# Shaping a minibinder against an Escherichia coli lytic transglycosylase domain

The surface covered by the binder had three parts: a helix with exposed nonpolar side chains and the loop leading into it, a neighbouring stretch where another helix gave way to a loop, and a strand at the end of the chain. It belonged to our target, a lytic transglycosylase domain-containing protein from Escherichia coli.

Target sequence: MKKIILSIILISNYCYASDCFEITGKAYNIDPLILKAIAWNESKCKSGIKSKTNKNRTYDIGIMQINSSHLDLLSKFNISEDDLLNDACINIVSYTNLTLPTTTDAEFLDAVLSS

Starting binder, 76 residues: VKKIIADLLGGKTEADIELSAPGTPPRPPSAAKFKSPKQLVDVVEAAVKMLREEIKKETGKEPARVTVRVRVRKVQ

A model of the two together, with the target as the first chain:
């Protein structure tokens, strides 16, 4: 048993679900870096994370921290809470579908920022 | 940068984000909903950092500039 292999897995700070970000990004024409940045902000790219229950009795689930208020809708697509909690790919795809634009009649306000 | 994004949002949490850098292929504008304007700023900062690291890894050089375009949807 070699500690070097375990060290690589344990020390890595990179998002482990990188293939799921790329796959989802291609399918929905979303920049995978934006999805990764959200996952890093929400959970440090870790599955199996539930937030504490909010005052309204909701909580956030998994790598993208999807709110439990969406569970009823997602169940219509055969996506369970356990799927969201433990399957990074299902969580990421579900997040992307839930964030689709809510209006077709929008006026854009632009800002260009450079770094 | 944080103040400019916050002013544009006007308290809204839905935006398209587009990252770009000179000499790189176009990246798609990305619709997203955020839990707060602060989260949007934090996510943009993380994404810029990730893109700069990706470019340095691929080219061996620090990118000259990374540009972020944020488009806030105005609902009527």
């Amino acid at each position: 048993m070699k500690k070097i292999i375990l060290s690589i897995i344990l020390i890595s700070n990179y998002c482990y679900a990188s293939d799921c970000f790329e796959i989802t990004g291609k399918a929905y024409n979303i920049d995978p870096l934006i999805l990764k940045a959200i996952a890093w902000n929400e959970s440090k790219c870790k599955s199996g994370i539930k937030s504490k229950t909010n005052k309204n009795r909701t909580y956030d689930i998994g790598i993208m921290q999807i709110n439990s208020s969406h569970l009823d809708l997602l169940s219509k697509f055969n996506i369970s809470e356990d799927d969201l909690l433990n399957d990074a790919c299902i969580n990421i795809v579900s997040y992307t579908n839930l964030t689709l634009p809510t209006t077709t009649d929008a006026e854009f306000l632009d800002a260009v920022l450079s770094s | 940068v944080k103040k400019i994004i916050a002013d544009l949002l006007g308290g809204k949490t839905e935006a398209d984000i587009e990252l770009s850098a000179p000499g790189t292929p176009p990246r798609p504008p990305s619709a997203a909903k955020f839990k707060s304007p602060k989260q949007l700023v934090d996510v943009v900062e993380a994404a810029v950092k990730m893109l700069r690291e990706e470019i340095k890894k691929e080219t061996g050089k620090e990118p000259a500039r990374v540009t972020v375009r944020v488009r806030v949807r105005k609902v009527q």

All the structures and outcomes we will consider were computed, and none was measured.

At the outset, the binder's second helix and first two strands gathered around the target helix running from Leu33 to Glu42, while its third strand paired with the target's terminal strand. Each step made changes to the template, meaning the best binder up to that point.

## The surface around target Ile30 and Thr99

The first step, p.Ile5Leu + p.Pro28Ile, left predicted binding about the same. In the binder's first helix, leucine rested against target Leu113 just as isoleucine had. In a binder loop, Pro28 had covered target Asn29, Ile30 and Asp31, whereas Ile28 reached only Asn29. That smaller footprint carried no evident cost, and the starting design remained the template.

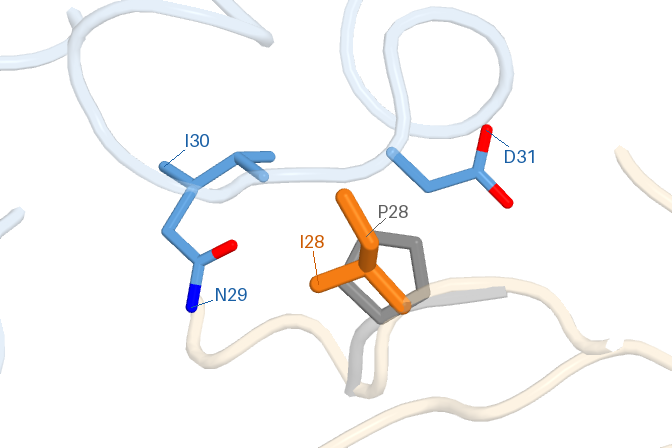
The change p.Pro28Ile, with the old side chain in gray, the new one in orange, and target Asn29, Ile30 and Asp31 in blue. Throughout, dashed lines are the polar contacts of just the one model drawn; the discussion ignores those that don't recur across predictions.

The second step, p.Ala32Leu + p.Gln76Asn, was predicted to strengthen binding. On the binder's second strand, Ala32 had only grazed target Ile38, while the longer leucine settled against target Ile30 and Thr99. At the binder's tail, Gln76 had lacked a lasting partner, and asparagine merely brushed target Asp105.

Elsewhere, binder Leu8 gained contact with target Leu109, and binder Glu14 with target Pro101 and Thr103, although binder Gln39 lost its hydrogen bond to target Asn41. Covering more nonpolar surface with leucine was a plausible source of the gain, but the two changes were not separated. Both entered the template.

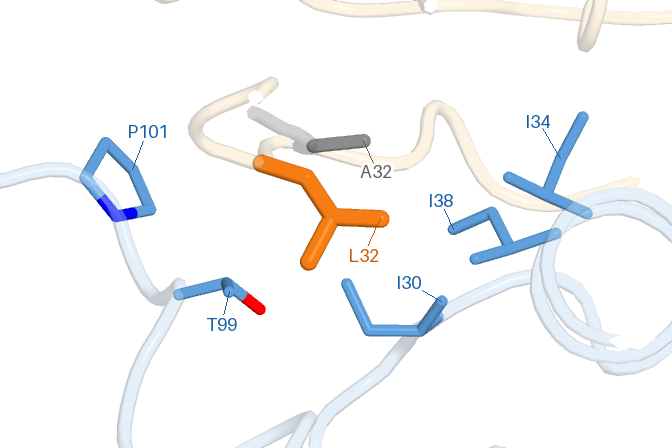
The change p.Ala32Leu among target Ile30, Ile34, Ile38, Thr99 and Pro101.

Next came p.Lys33Pro + p.Gln39Tyr, which gave a far poorer predicted binder. On the second strand, binder Lys33 had made a backbone hydrogen bond with target Thr99 and lain along Thr99, Leu100 and Pro101. Proline still touched Thr99 but lost the bond, as might be expected of a residue with no backbone NH.

In the binder's second helix, Tyr39 kept glutamine's hydrogen bond to target Glu42 and also leaned on that residue. Meanwhile, binder Glu14 lost its hydrogen bonds to target Thr102 and Thr103. A disturbed strand edge seemed the likelier explanation, and neither change was kept.

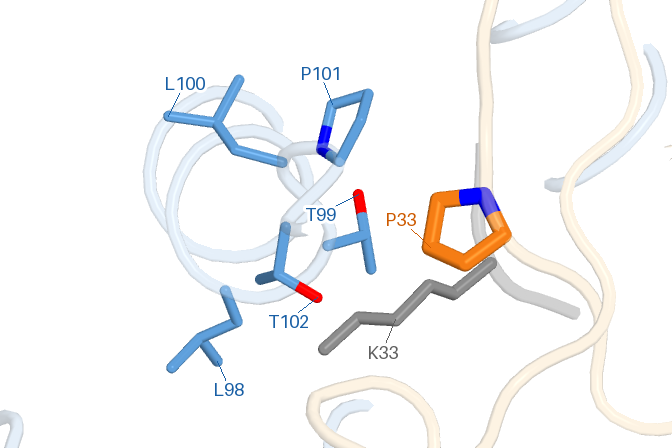
The change p.Lys33Pro beside target Thr99, Leu100 and Pro101.

## The target's helical face and its flanking loops

With p.Leu8Ile + p.Arg27Ile + p.Val43Ala + p.Leu51Gln, the design was much less likely to bind, by the model. In the template, binder Leu8 had touched target Leu109, and the loop residue Arg27 had formed a salt bridge with target Asp31. From the second helix, binder Val43 had met target Ala37, Ile38 and Asn41, and binder Leu51 had met target Leu33.

The variant could not be placed reliably, so its contacts were unknown. Removing a charge pair while thinning the nonpolar face may have been too much, and the template stood.

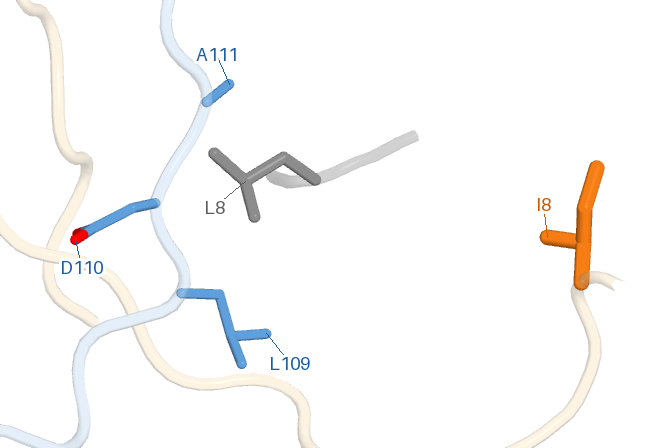
The change p.Leu8Ile near target Leu109, Asp110 and Ala111, with the variant laid onto the template's pose.

The set p.Arg27Gln + p.Ala31Glu + p.Arg52Gln + p.Val72His was expected to reduce affinity sharply. Binder Gln27 stayed against target Asp31 but lost arginine's salt bridge and its contact with target Leu33. Binder Glu31 touched target Pro101 as alanine had, now putting a charge beside a nonpolar ring.

The faint contacts of binder positions 52 and 72, with target Ser115 and Glu107 respectively, disappeared, and binder Glu14 let go of target Pro101 and Thr102. Poorer charge matching may have contributed, and the set was dropped.

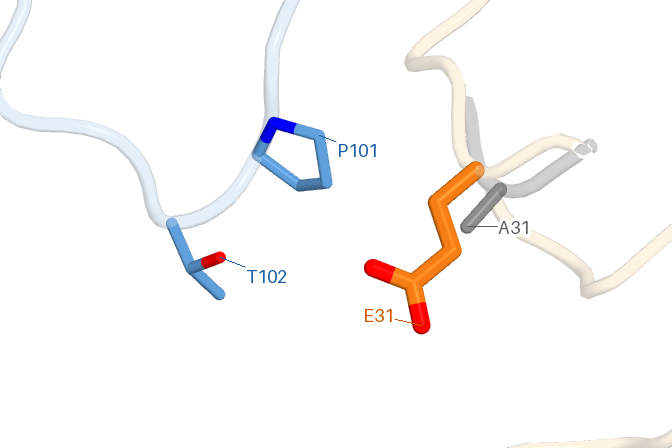
The change p.Ala31Glu beside target Pro101 and Thr102, with the old binder laid onto the new pose.

In the sixth step, p.Leu19Gln + p.Arg65Tyr was predicted to diminish binding greatly. From the first strand, binder Leu19 had covered target Leu33 and Ile34, whereas binder Arg65, in a loop, had only skimmed target Ser114. No dependable arrangement emerged for the variant. Suspicion fell mainly on glutamine, since a polar amide is a poor partner for hydrocarbon side chains, but both changes were left behind.

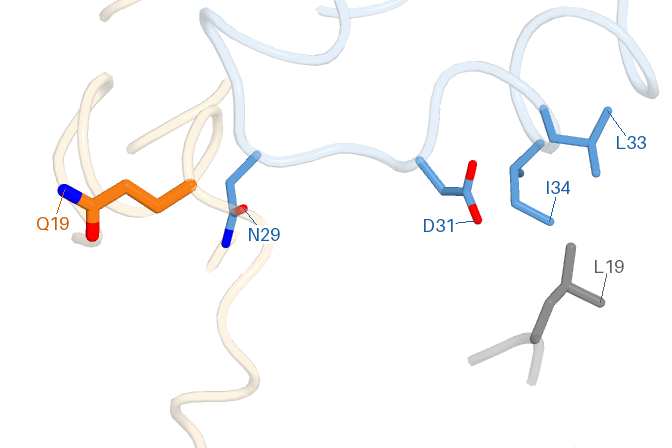
The change p.Leu19Gln near target Leu33 and Ile34, with the variant superimposed on the template's pose.

Then p.Arg27Tyr + p.Leu32Phe + p.Val43Ser + p.Lys74Gly produced a poorer predicted binder. Binder Phe32 kept leucine's partners and added target Leu35, Ile38 and Tyr95. However, binder Tyr27 lay across target Ile30, Asp31 and Pro32 without a salt bridge, and binder Ser43 scarcely reached the helical patch that valine had covered.

On the third strand, binder Gly74 made a backbone hydrogen bond with target Glu107 in place of lysine's salt bridge. Whatever the aromatic ring offered, the losses apparently outweighed it, and the template was unchanged.

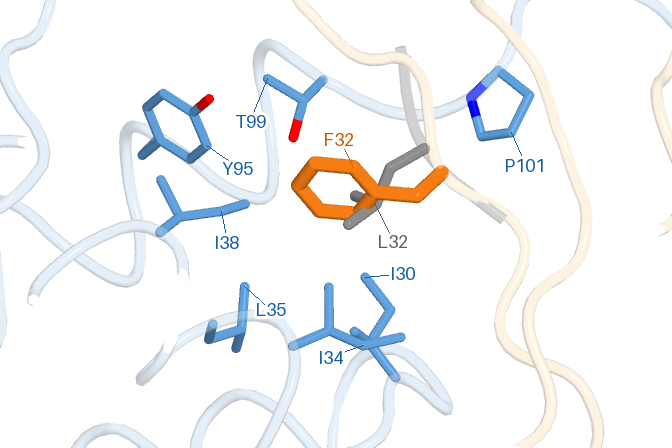
The change p.Leu32Phe among target Ile30, Leu35, Ile38, Tyr95 and Thr99.

## The terminal strand and the patch around target Asn41

The combination p.Arg27Lys + p.Ser30Met + p.Asp42Tyr + p.Lys74Arg was predicted to weaken binding severely. Binder positions 27 and 74 kept the positive charges that had paired with target Asp31 and Glu107. Binder Asp42 had hardly met target Asn41, but binder Ser30 had nestled against target Ile30 and Ile34 and hydrogen-bonded to the backbone of Asp31.

Methionine is larger and lacks serine's hydroxyl, so it may have fitted badly. Without a trustworthy model of the complex this remained a guess, and nothing was carried forward.

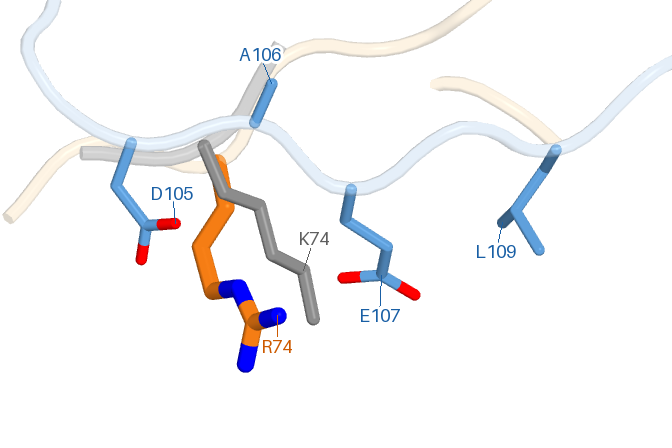
The change p.Lys74Arg near target Asp105, Ala106, Glu107 and Leu109.

After p.Arg27Pro + p.Val43Ala + p.Val70Arg + p.Arg71Glu, the model rated the design far less likely to bind. On the third strand, binder Val70 had lightly touched target Leu109, and binder Arg71 had rested on target Phe108. The variant's position was unresolved, but it had a charge in place of nonpolar Val70, no charge at position 27 to pair with target Asp31, and a smaller side chain at position 43. Any of these could have mattered, and all were discarded.

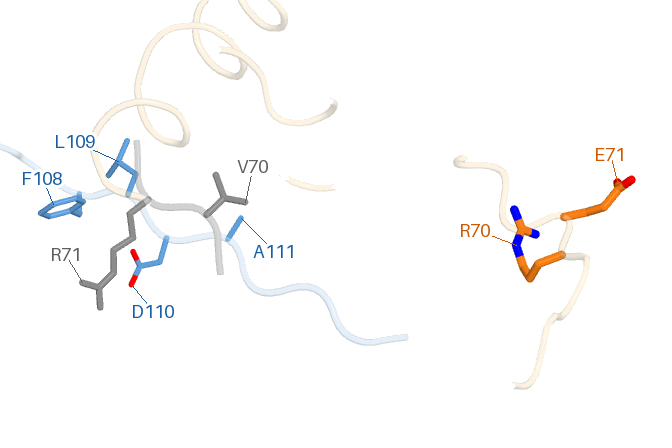
The changes p.Val70Arg + p.Arg71Glu along target Phe108 to Ala111, with the variant laid onto the template's pose.

The tenth step, p.Ile17Thr + p.Val43Gly + p.Arg71Leu + p.Val75Ile, was expected to reduce affinity greatly. Binder Ile17 had lain against target Ile34, binder Arg71 against target Phe108, and binder Val75 against target Thr103. New contacts could not be assigned. Threonine offered less nonpolar surface, and glycine both removed the side chain at position 43 and risked loosening the binder's helix, so the hold on the target helix plausibly suffered. The template stayed.

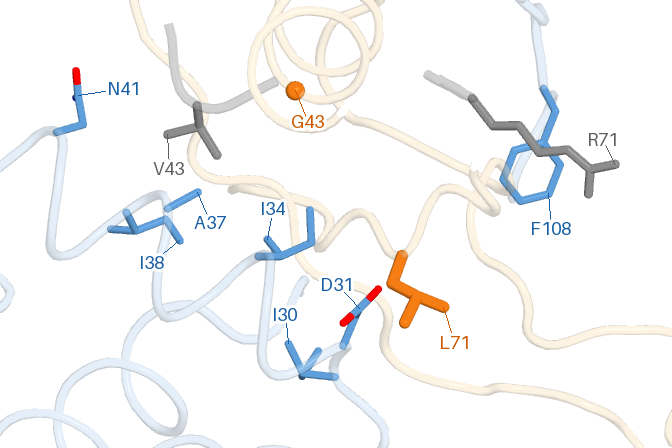
The changes p.Arg71Leu + p.Val43Gly with target Ala37, Ile38, Asn41 and Phe108, the variant overlaid on the template's pose.

The pair p.Phe34Tyr + p.Gln39Tyr made a much poorer predicted binder. On the second strand, binder Phe34 had pressed against target Ile38, while binder Gln39 had hydrogen-bonded to target Glu42. The variant found no convincing placement and was set aside. Burying a new hydroxyl near target Ile38 might have been costly, although binder Tyr39 had now appeared in two large setbacks and could not be cleared.

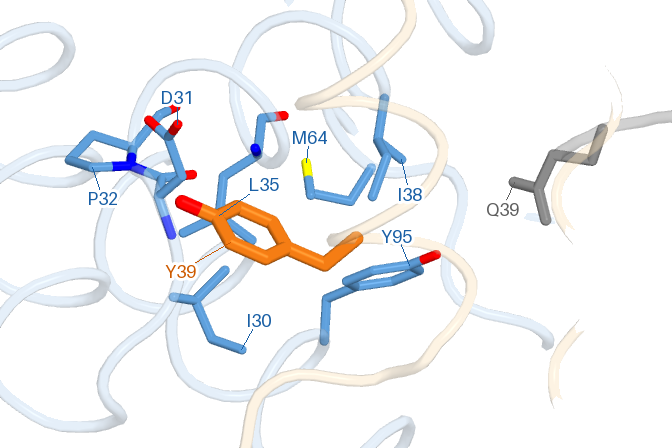
The change p.Gln39Tyr with target Leu35, Ile38, Met64 and Tyr95, the variant laid onto the template's pose.

Introducing p.Ile4Trp + p.Asp42His + p.Val43Tyr + p.Ala64Leu was predicted to diminish binding steeply. Binder Trp4 reached target Ala111 and Leu113, where isoleucine had only brushed Ala111, and binder positions 42 and 64 remained marginal. Binder Tyr43 gave up target Ala37, kept Ile38 and Asn41, and hydrogen-bonded to target Glu42.

Elsewhere, binder Ser30 lost target Ile34, binder Leu32 lost target Ile30, and binder Glu14 lost its bond to the backbone of target Thr103. The added bulk may have made new contacts by displacing more useful ones, and none of it was retained.

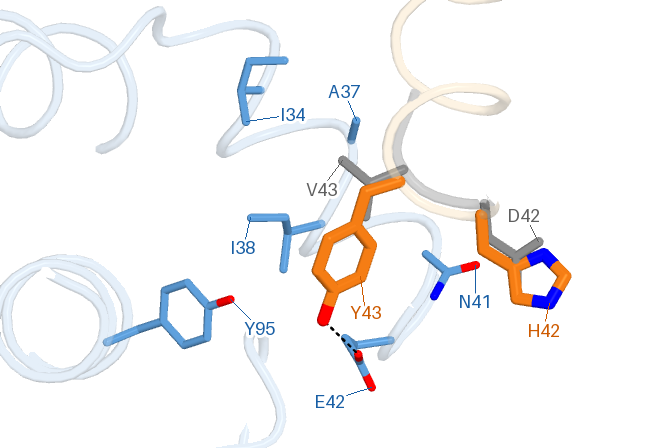
The changes p.Val43Tyr + p.Asp42His facing target Ala37, Ile38, Asn41 and Glu42.

## The loop around target Pro101

With p.Glu14Arg + p.Gln39Asp + p.Arg52Lys + p.Lys57Glu, expected affinity hardly moved. On the first strand, binder Arg14 lost glutamate's hydrogen bonds to target Thr102 and Thr103. Binder Asp39 replaced a hydrogen bond to target Glu42 with a close approach of like charges. On the other hand, binder Lys52 turned a faint contact with target Ser115 into a hydrogen bond, and position 57, previously free, just reached target Tyr14.

These contacts did not readily explain the even result, which suggested that the bonds of binder Glu14 were dispensable. The template was kept as it was.

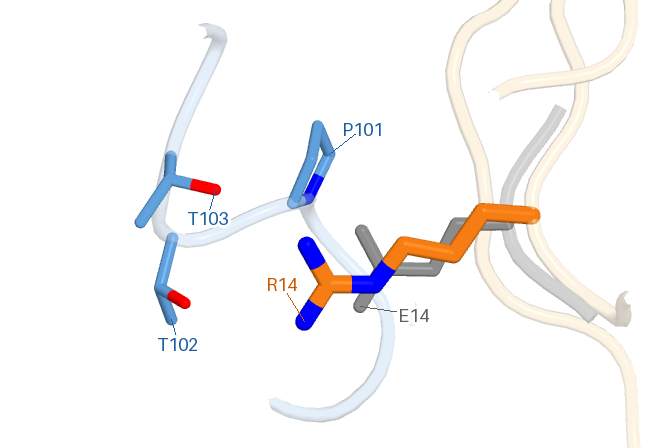
The change p.Glu14Arg beside target Pro101, Thr102 and Thr103.

The set p.Ala31Val + p.Lys33Glu + p.Arg65Glu + p.Val70Leu was predicted to boost binding. Binder Val31 kept alanine's contact with target Pro101, offering a larger nonpolar group. Binder Glu33 released target Leu100 and Pro101 but, unlike proline earlier, preserved the backbone bond to Thr99. Binder Glu65 skimmed target Ser114 much as arginine had.

Binder Leu70 restored a backbone hydrogen bond with target Ala111 that valine had made in the starting design, while the binder's first helix lost contacts with target Leu109 and Leu113. A better nonpolar fit and firmer strand pairing were reasonable explanations, though no single change could be credited. All four joined the template.

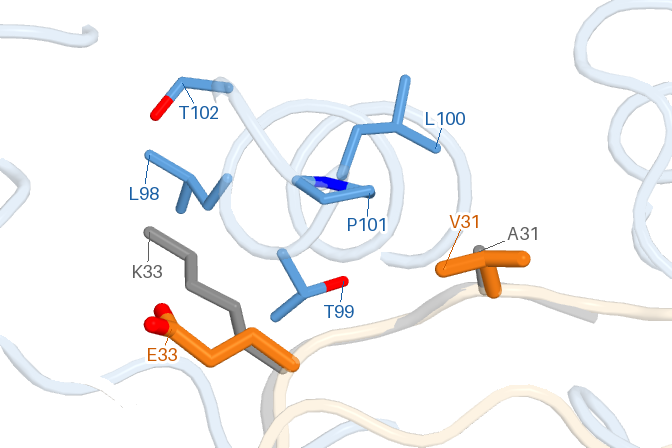
The changes p.Lys33Glu + p.Ala31Val along target Leu98 to Thr102.

## Target Asn29 to Ile34 and the neighbouring surface

On this template, p.Pro28Ile + p.Asp42Asn gave an about equally good predicted binder. Binder Pro28 now touched only target Asp31, and isoleucine extended that to Asn29 and Ile30. However, binder Arg27 lost some close contact with target Asp31, perhaps offsetting the gain. Binder Asn42 remained as peripheral to target Asn41 as aspartate had been, and neither change was adopted.

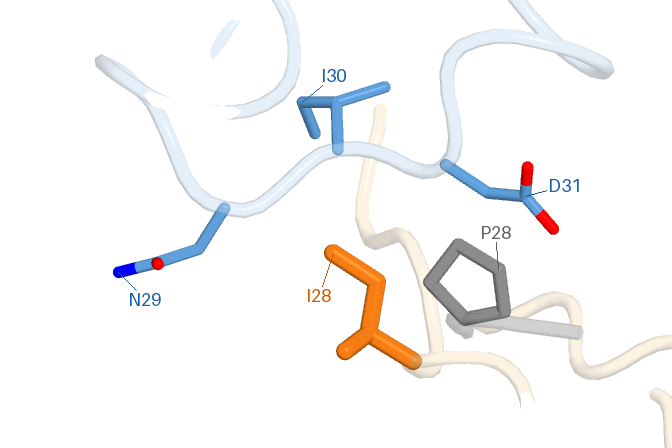
The change p.Pro28Ile against target Asn29, Ile30 and Asp31.

The pairing p.Pro28Ile + p.Val41Ile left the design about as likely to bind, by the model. The same exchange of contacts occurred in the loop, and binder position 41, in the second helix, had no regular target partner with either side chain. Added contacts with target Leu113, Ser114 and Ser115 brought no clear benefit, so the template stood.

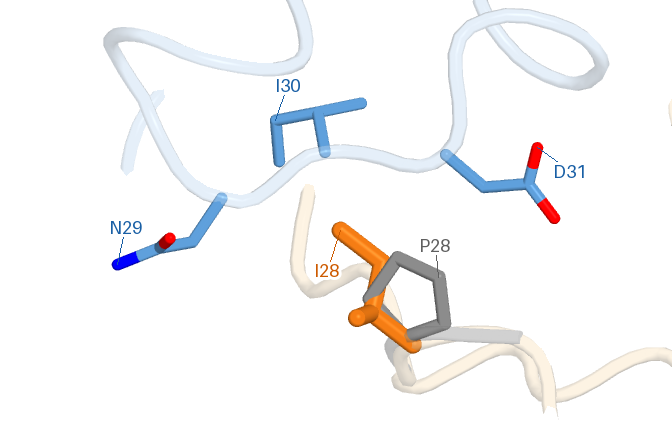
Target Asn29, Ile30 and Asp31 around the binder change p.Pro28Ile.

The combination p.Leu19Asn + p.Leu32Val + p.Glu33Asp + p.Leu70Phe was predicted to weaken binding greatly. In the template, binder Leu19 had covered target Leu33 and Ile34, and binder Leu32 had covered target Ile30 and Thr99. Binder positions 33 and 70 had made backbone bonds with target Thr99 and Ala111.

The variant could not be positioned with any certainty and was not kept. As in the sixth step, a polar amide at position 19 was a suspect, but shorter side chains on the second strand or a bulky ring on the third could also have contributed.

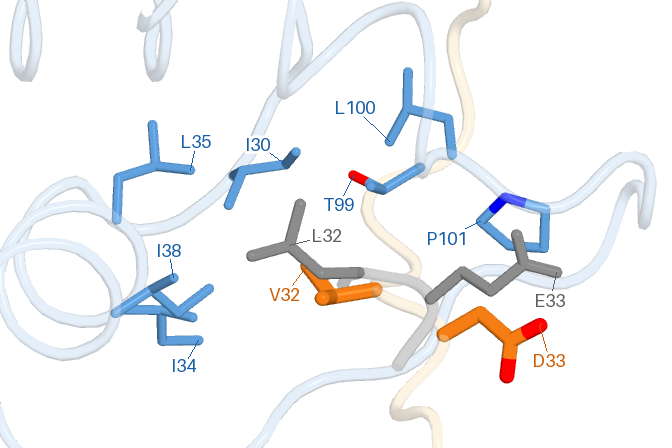
The changes p.Leu32Val + p.Glu33Asp near target Ile30, Ile34, Thr99 and Pro101.

## The whole interface

The best design overall carried p.Ala31Val + p.Ala32Leu + p.Lys33Glu + p.Arg65Glu + p.Val70Leu + p.Gln76Asn, accumulated in the second and fourteenth steps. It was a better predicted binder than the start, with a confidently modelled interface.

Final binder: VKKIIADLLGGKTEADIELSAPGTPPRPPSVLEFKSPKQLVDVVEAAVKMLREEIKKETGKEPAEVTVRLRVRKVN

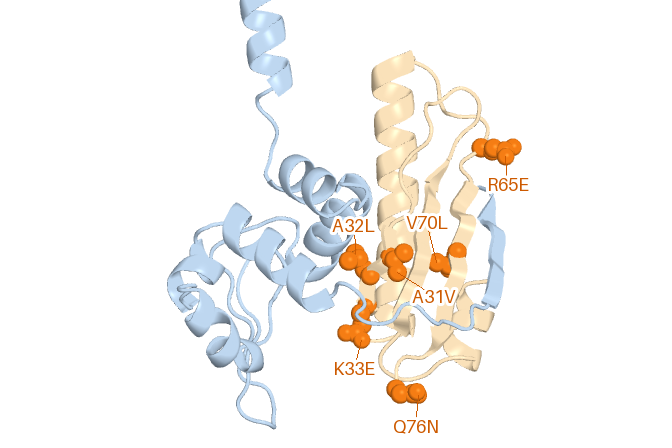
The whole final complex, with the target in pale blue, the binder in pale orange, and side chains that differ from the start as orange spheres.

So what did this target want? The predictions favored nonpolar cover for its helix, supplied by binder Ile17, Leu19, Phe34, Val43, Ala46, Met50 and Leu51. Beside that, they favored designs with binder Val31 on target Pro101, binder Leu32 between target Ile30 and Thr99, and a small Ser30 and positive Arg27 from the binder engaging target Asp31. Backbone hydrogen bonds completed the interface, joining binder position 33 to target Thr99 and binder positions 66, 68, 70 and 72 to the target's terminal stretch.

Binder position 28 accepted proline or isoleucine, and position 14 tolerated a reversed charge. The predictions went against designs with a polar residue at binder position 19, no positive charge at 27, proline at 33, tyrosine at 39, or a smaller or much larger replacement for Val43. Because each of those arrived alongside other changes, they remained inferred warnings.